# Editing a nanobody against a Pseudomonadota toxin

The target is a toxin from Pseudomonadota: MKAFVFSPAAEEDLDSIWDYAVENWGQRQAERYIRMIQDTVIGLTDGTQPSQSAQHVRSGYRKVLVGTHVIFFKEDEHLIDLIRILHQRMDPSYHLNEH

The starting nanobody, numbered sequentially along its chain: QWQLVESGGGLVQAGGSLRLSCTASGFTVRRGNIGWYRQTAGNEREWVAFIYLGNRTRYADSVKGRFTISRDNAKNTVYLQMNSLKPEDTAVYYCAAPTYSADDDGSPKIYWGQGTPVTVSS

Structure prediction before any mutation:
């Protein structure tokens, strides 16, 4: 089982997702949505969550869809590095360069 | 400046209990995982327990029902309560936290404590 960490930008992404979800769906639904994201991240750490290459966006990157968002991450033998959590309609090329 | 400080190890009889502490200083563990590993002589470090976002927890099969990991965010500290200790639990216990450096190349690293030895006698 690998460790994981959110980048500073990914933490801001999570905060924004939470704020939007609470405002538009209410607290109970926002909690469910955040839990779905958390469960996906945990699945990356133990290898139970499939992911895809995102090397066309940035070399060494992988991605996974959860709800209406895409988690972009890097992975080595010991660590999942969660880089960004972007809405599926955002252009990842611009937002990943903000790192 | 960035440190993980473990404490609470020692010598204890089988069936006894210990509580290990791991305090982070110089950085905050917010949304990553933090956990405990242990190492016996001649072996690789093995995972023992993780605590995630809030109070979600996972345990190695060998310690389930005997060990409990918990967190005090106000103290930036993670605990491992070890009950019903067995001689097989004898190891050096390490705390580990992945985090980003505040000012380097923006790459994350896993920070390790120096370890706290636990000896469980028969």
């Amino acid at each position: 089982m690998k460790a994981f960490v959110f980048s500073p930008a990914a933490e801001e992404d999570l905060d924004s997702i939470w704020d939007y979800a609470v405002e538009n769906w209410g607290q109970r639904q926002a909690e469910r949505y955040i839990r779905m994201i958390q469960d996906t991240v945990i699945g990356l750490t133990d290898g139970t969550q499939p992911s895809q290459s995102a090397q066309h966006v940035r070399s060494g990157y992988r991605k996974v869809l959860v709800g209406t968002h895409v988690i972009f991450f890097k992975e080595d033998e010991h660590l999942i590095d969660l880089i960004r959590i972007l809405h599926q309609r955002m252009d990842p090329s611009y937002h990943l360069n903000e790192h | 400046q960035w440190q993980l400080v473990e404490s609470g190890g020692g010598l204890v009889q089988a069936g006894g209990s210990l509580r290990l502490s791991c305090t982070a200083s110089g950085f905050t563990v917010r949304r990553g995982n933090i956990g405990w590993y242990r190492q016996t002589a001649g072996n690789e470090r093995e995972w023992v327990a993780f605590i995630y976002l809030g109070n979600r927890t996972r345990y190695a099969d060998s310690v389930k029902g005997r060990f409990t990991i918990s967190r005090d965010n106000a103290k930036n500290t993670v605990y491992l309560q070890m009950n019903s200790l067995k001689p097989e639990d004898t190891a050096v216990y390490y705390c580990a936290a992945p985090t980003y450096s505040a000012d380097d190349d923006g790459s994350p690293k896993i920070y390790w404590g120096q370890g706290t030895p636990v000896t469980v006698s028969s």

All structures and binding effects described here are computed predictions, not laboratory measurements.

## CDR3 and the target's strands

The binder's Y100, in CDR3, rests against target V5, S7, P8 and D81 and hydrogen-bonds to D81. If the binder carried Y100H, would its predicted binding get stronger?

Result: No, it would weaken instead, and the starting design remains the incumbent. The variant cannot be placed reliably, so its contacts offer no explanation.

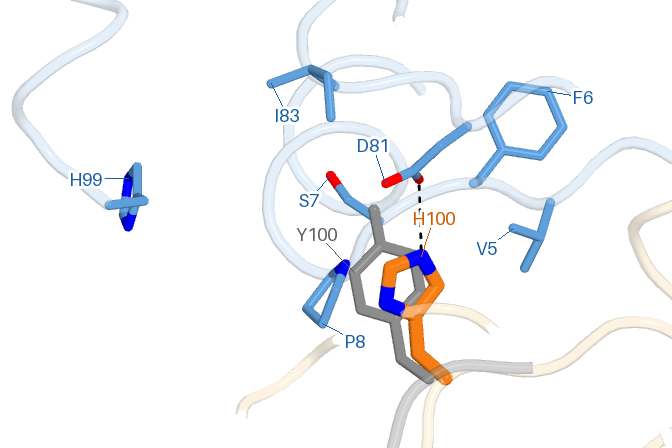
Y100H, with the old side chain in gray, the new one in orange, and target residues including V5, S7, P8 and D81 in blue. In every panel, a dashed line is a polar contact in that particular model; some don't hold up in repeat predictions, and the text doesn't count them.

## The loops around target F4

In CDR1, N33 touches target A3 and F4 and hydrogen-bonds to the F4 backbone. Does N33Q reduce the binder's predicted affinity?

Result: No, it raises it, and this variant becomes the incumbent. Q33 keeps the same contacts, while the backbone of binder L53 gains a hydrogen bond to target Q38. The longer amide may let the neighboring loop settle more favorably.

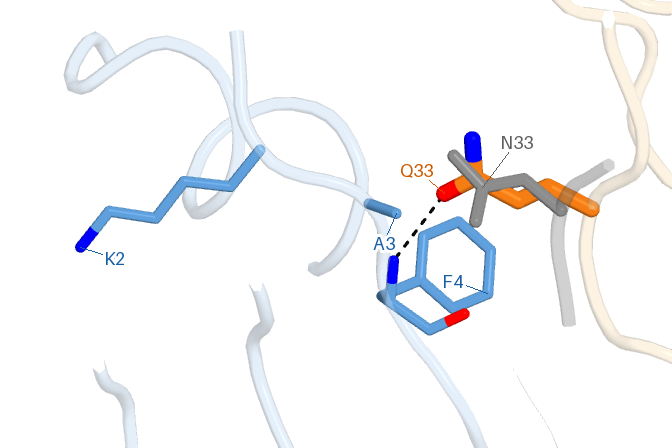
N33Q beside target K2, A3 and F4.

The binder's Y52, in CDR2, lies against target F4 and I42. Is the Y52F variant predicted to hold on more tightly?

Result: Seemingly not; its grip loosens. F52 keeps both partners and binder L53 gains target F6, but binder R30 loses its salt bridge to target D15 and binder R31 loses target F6 and L14. The hydroxyl may help position the binder as a whole.

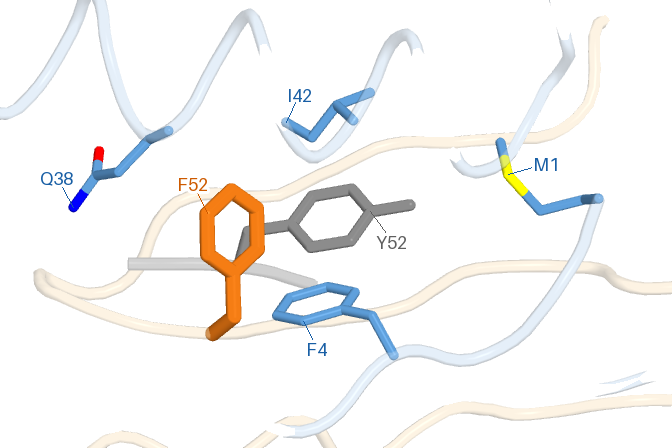
Y52F among target M1, F4, Q38 and I42.

## The periphery of CDR3

The binder's S107 makes no lasting contact with the target. Does S107T make the modelled binder stickier?

Result: No, about equally sticky, and the edit is not kept. T107 also finds no regular partner, which probably explains why the extra methyl group matters so little.

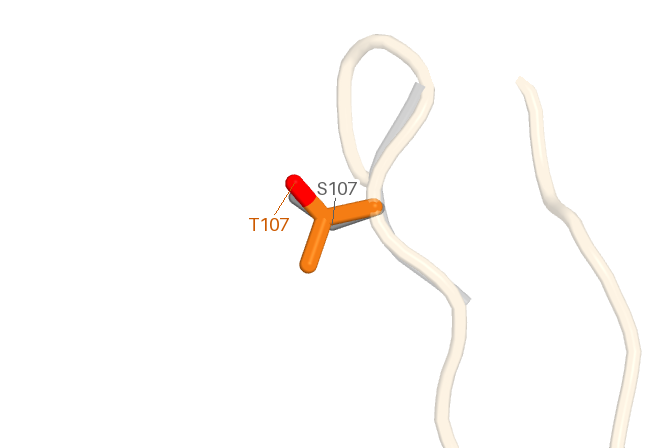
S107T, with no target residue near enough to be drawn.

## CDR1 and CDR2 between strand and helices

In CDR1, R31 lies along target F6, E11 and L14, hydrogen-bonds to the E11 backbone and forms salt bridges with E11 and D15. If the binder carried R31L, would its computed binding get stronger?

Result: No, it would weaken instead. L31 still touches target F6, E11 and L14 but makes none of the polar bonds. Nonpolar contact alone seems insufficient on this acidic helix.

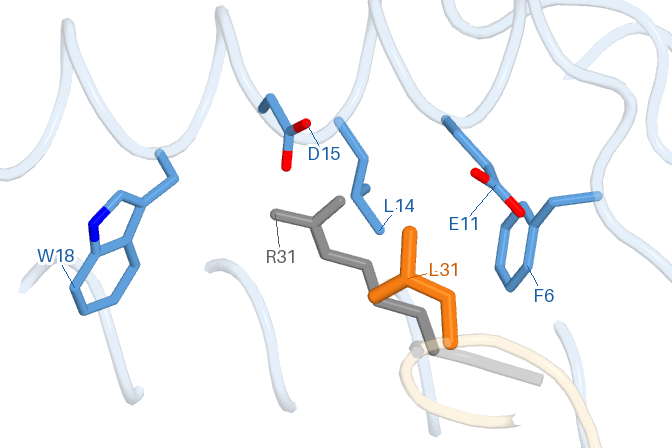
R31L facing target F6, E11, L14 and D15.

In CDR2, the incumbent's Y52 touches target F4 and I42. Does Y52W reduce the expected affinity?

Result: Yes, it reduces it. W52 additionally reaches target F6, Q38 and V41, yet binder R30 loses its bridge to target D15, and binder R31 loses target F6 and the E11 backbone bond. The larger ring appears to gain its contacts at the expense of CDR1.

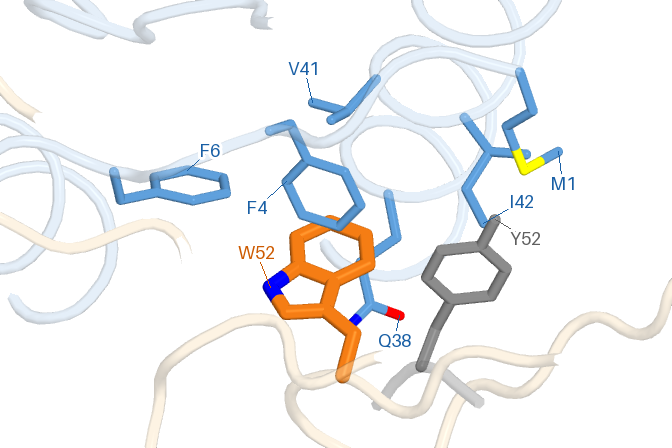
Y52W among target F4, F6, Q38, V41 and I42.

The binder's G32, in CDR1, only grazes target F4, F6 and E11. Does the G32A variant hold on more tightly in the prediction?

Result: Seemingly not; its grip loosens. A32 makes no consistent contact. The loop may depend on glycine's small size or backbone freedom, though the contacts do not settle this.

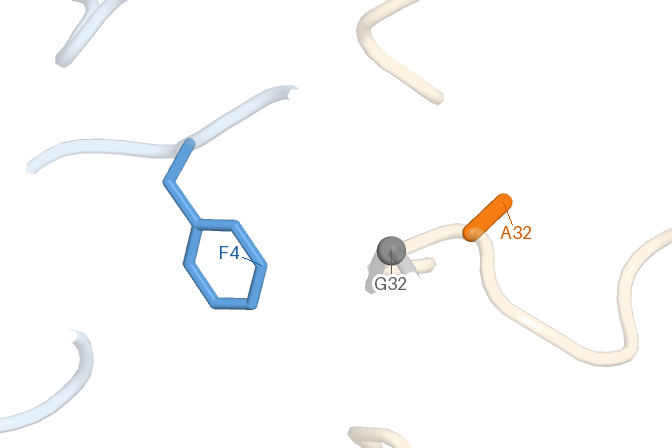
G32A next to target F4.

## CDR3 along the strand surface

The binder's P98 sits on target A3, F4, V5 and L79. Is P98L expected to make this binder stickier?

Result: No, far less sticky. No dependable bound arrangement emerges, so the cause is uncertain. Proline's rigid ring may shape CDR3 to fit this nonpolar patch.

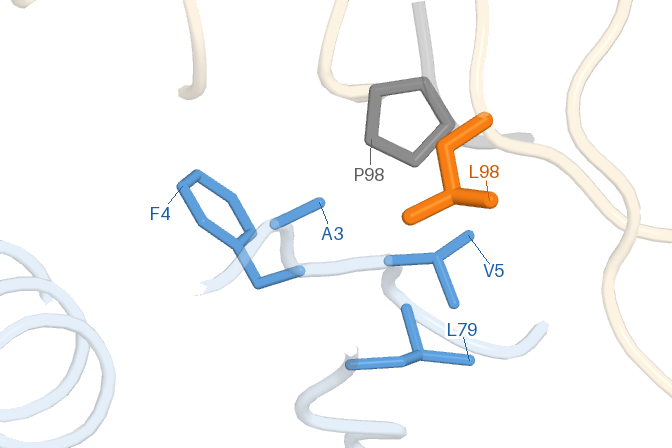
P98L beside target A3, F4, V5 and L79.

Farther along CDR3, I110 brushes target A3, H78 and L79. If the binder carried I110V, would its modelled binding get stronger?

Result: No, it would weaken instead. The shorter V110 has no persistent partner, suggesting that even light contact at this edge is useful.

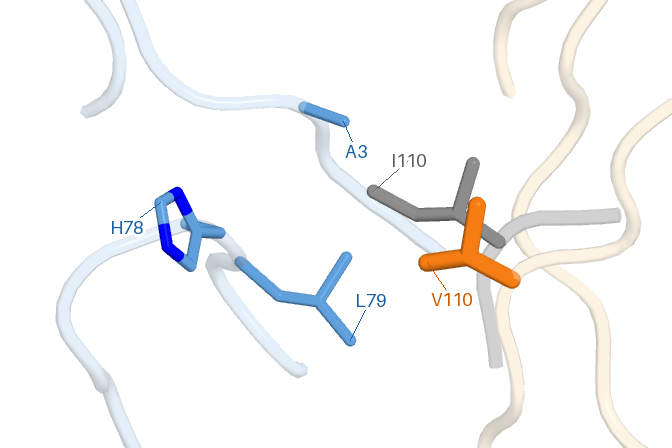
I110V near target A3, H78 and L79.

The incumbent's Y100 covers target V5, F6, S7, P8 and D81, with a hydrogen bond to D81. Does Y100M reduce the predicted affinity?

Result: Yes, it reduces it greatly. The variant's placement is too uncertain to read contacts from. Methionine has neither tyrosine's flat ring nor a hydrogen-bond donor for target D81, and either absence could matter.

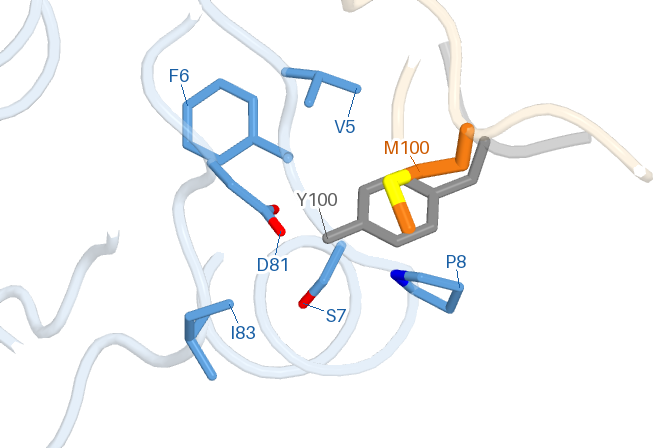
Y100M with target V5, F6, S7, P8 and D81.

Another edit replaces the same tyrosine, which spans target V5 to P8 and bonds to D81. Is the Y100R variant predicted to hold on more tightly?

Result: Seemingly not; its grip stays similar, and the incumbent keeps Y100. R100 touches target V5 and S7 and forms a salt bridge with D81, while binder P98 loses target F4 and L79. The charge pair plausibly offsets the reduced packing.

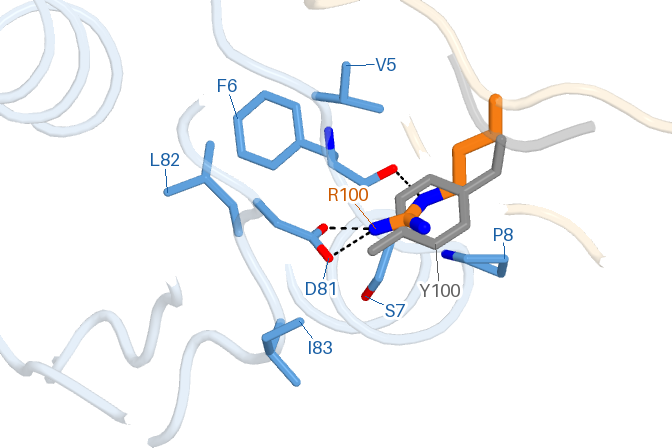
Y100R with target V5, S7, P8, D81 and I83.

## CDR1 at the strand edge

The binder's Q33 touches target A3 and F4 and hydrogen-bonds to the F4 backbone. Does Q33L make the modelled binder stickier?

Result: No, less sticky. L33 still meets both residues, but its side chain cannot form the hydrogen bond, which is the likely cost.

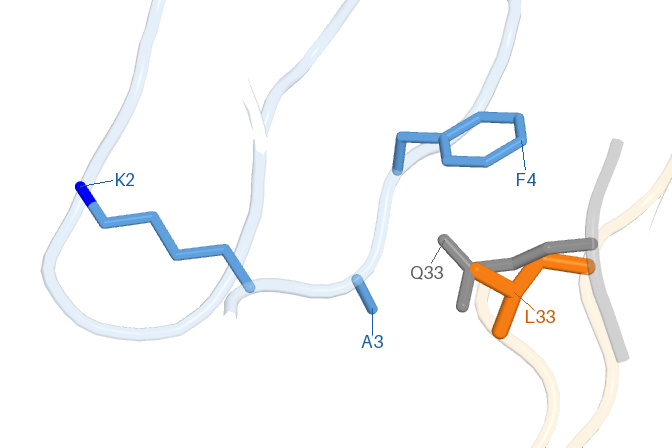
Q33L beside target K2, A3 and F4.

Q33Y puts an aromatic ring in place of the same amide, which adjoins target A3 and bonds to the F4 backbone. If the binder carried it, would predicted binding get stronger?

Result: No, it would weaken sharply. Y33 touches target A3 and F4 without the hydrogen bond, and the bond from binder L53 to target Q38 also disappears. The ring's bulk may disturb CDR2, compounding the loss seen with leucine.

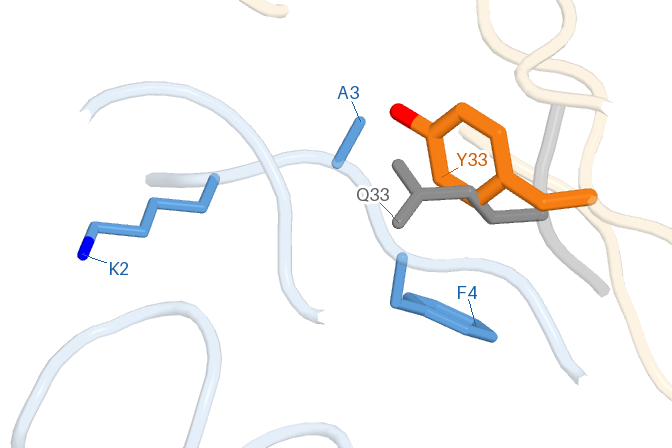
Q33Y alongside target K2, A3 and F4.

The binder's G32 has only glancing contact with target F4, F6 and E11. Does G32Y reduce the computed affinity?

Result: Yes, it reduces it. Y32 merely skims target E11. Binder R30 loses its bridge to target D15, and binder R31 loses target F6 and the E11 backbone bond. Together with G32A, this suggests that the loop sits best without a side chain here.

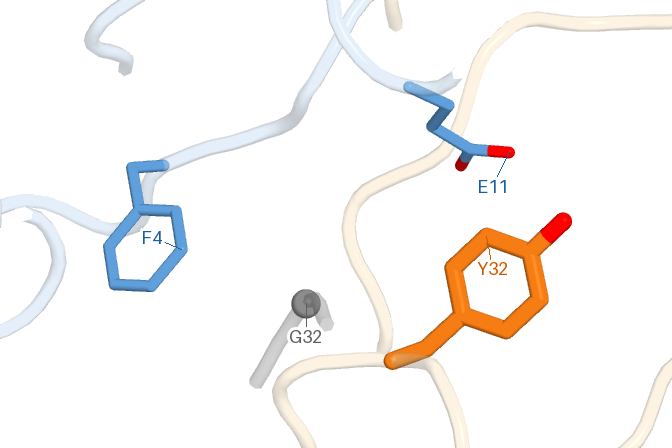
G32Y near target F4 and E11.

## CDR2 and the helix bearing target D39

The binder's R56 forms a salt bridge with target D39. Is the R56Y variant expected to hold on more tightly?

Result: Seemingly not; its grip loosens a great deal. Y56 leans on target R35 and Q38, but the salt bridge is gone, as is the one between binder R30 and target D15. Aromatic contact apparently cannot replace the charge pairing.

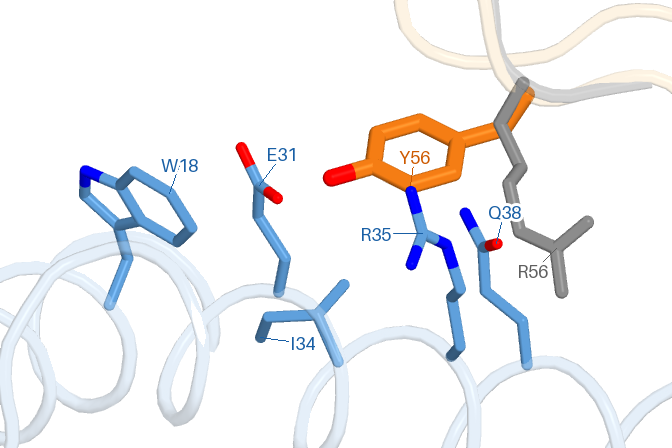
R56Y near target E31, I34, R35 and Q38, with the old binder laid onto the new pose.

Nearby in CDR2, G54 has no stable contact with the target. Is G54F predicted to make this binder stickier?

Result: Yes, far stickier, and the incumbent now carries N33Q + G54F. F54 lies against target E31, I34 and R35. Elsewhere, binder F50 shifts from target M1 to A3, and binder P98 loses target F4. The ring probably covers unused helix surface formed by I34 and the carbon stretches of the two charged side chains.

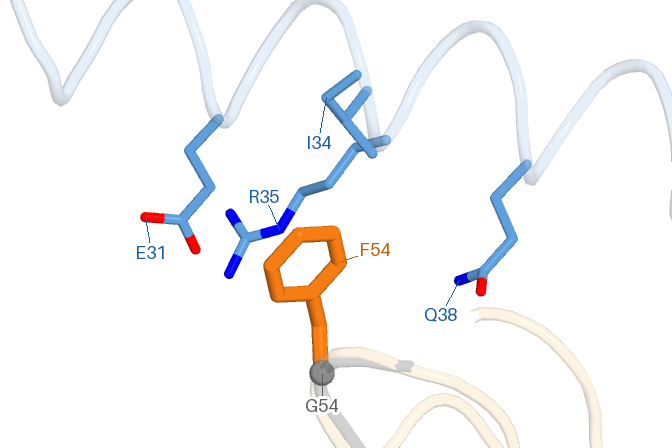
G54F facing target E31, I34, R35 and Q38.

## The target's acidic helix residues

The incumbent's R31 contacts target F6, E11 and L14, bonds to the E11 backbone and pairs with the charges of E11 and D15. If the binder carried R31T, would its predicted binding get stronger?

Result: No, it would weaken instead. T31 touches only target E11, which binder R30 no longer contacts. Threonine is short and, like leucine, uncharged, again pointing to a need for arginine's polar bonds.

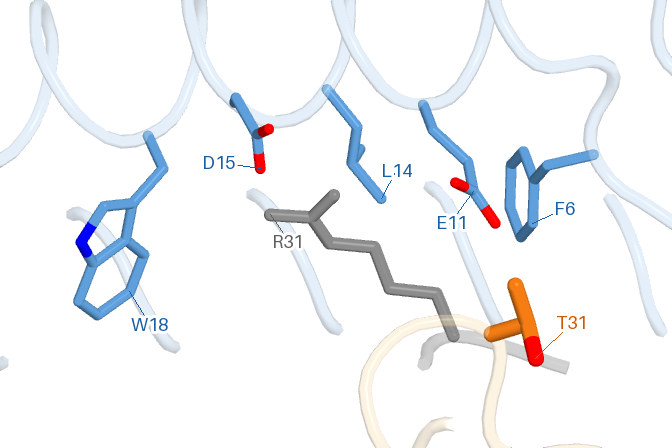
R31T opposite target F6, E11, L14 and D15.

In CDR2, R58 touches target M1 and forms a salt bridge with D46. Does R58F reduce the modelled affinity?

Result: Yes, it reduces it severely. F58 gives up both partners for target I42. Binder F50 and Y52 gain nonpolar contacts, but binder R30 loses target E11 and D15. The bridge to D46 may anchor an orientation that also serves CDR1.

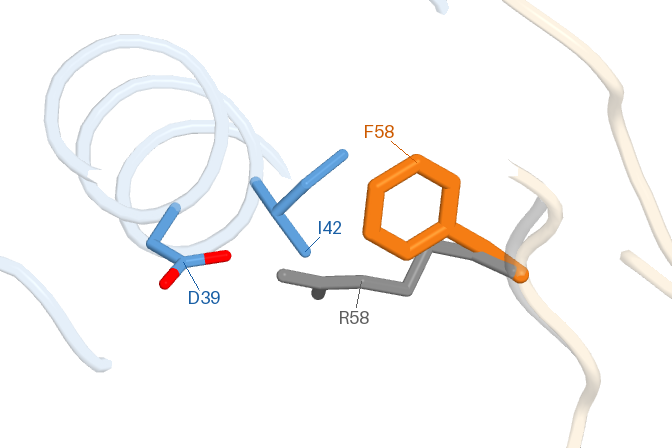
R58F near target D39 and I42, with the old binder overlaid on the new pose.

In CDR1, R30 rests against target E11 and forms a salt bridge with D15. Does the R30S variant hold on more tightly in the prediction?

Result: Seemingly not; its grip loosens. S30 finds no lasting partner, and binder R31 loses its packing against target F6 and E11 and its E11 backbone bond. R30 likely contributes its own charge pair while steadying its neighbor.

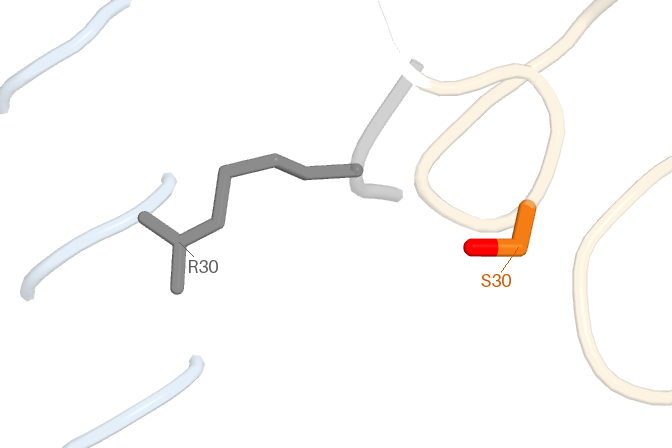
R30S, with the old binder overlaid on the new pose and no target residue near enough to be drawn.

## The whole interface

The best design carries N33Q + G54F and is predicted to bind far better than the starting nanobody, with a confidently modelled interface.

Its sequence is: QWQLVESGGGLVQAGGSLRLSCTASGFTVRRGQIGWYRQTAGNEREWVAFIYLFNRTRYADSVKGRFTISRDNAKNTVYLQMNSLKPEDTAVYYCAAPTYSADDDGSPKIYWGQGTPVTVSS

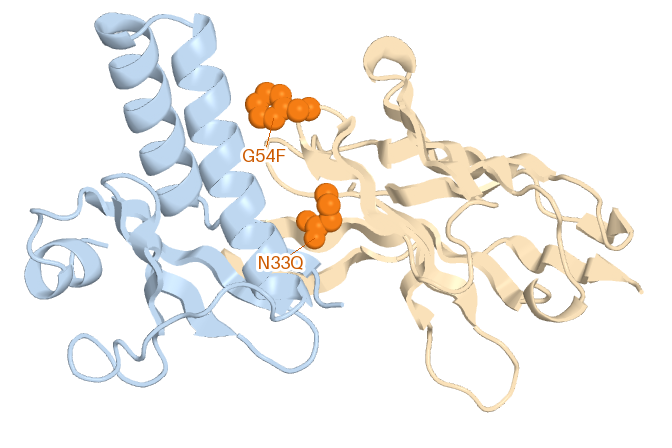
The final complex, with the target in pale blue, the binder in pale orange and the side chains of N33Q + G54F as orange spheres.

## What this target wants from a binder

On the helices, the predictions favor long, positively charged side chains opposite the target's acids: binder R30 and R31 at target E11 and D15, binder R56 at target D39, and binder R58 at target D46. They also favor phenylalanine at binder position 54, covering target E31, I34 and R35.

Along the strands, they favor an amide at binder position 33 that bonds to the target's F4 backbone, with glutamine ahead of asparagine. Binder Y52, P98 and I110 suit the mostly nonpolar surface around target A3, F4, I42 and L79. Binder position 100 does best with a side chain that engages target D81, with tyrosine and arginine faring about equally.

The predictions argue against trading the interface arginines for neutral residues, adding a side chain at binder G32, putting leucine or tyrosine at position 33, or replacing P98 with leucine. Even conservative edits such as Y52F and I110V carry a predicted cost, and added nonpolar contact is disfavored when it comes with the loss of existing salt bridges or backbone hydrogen bonds.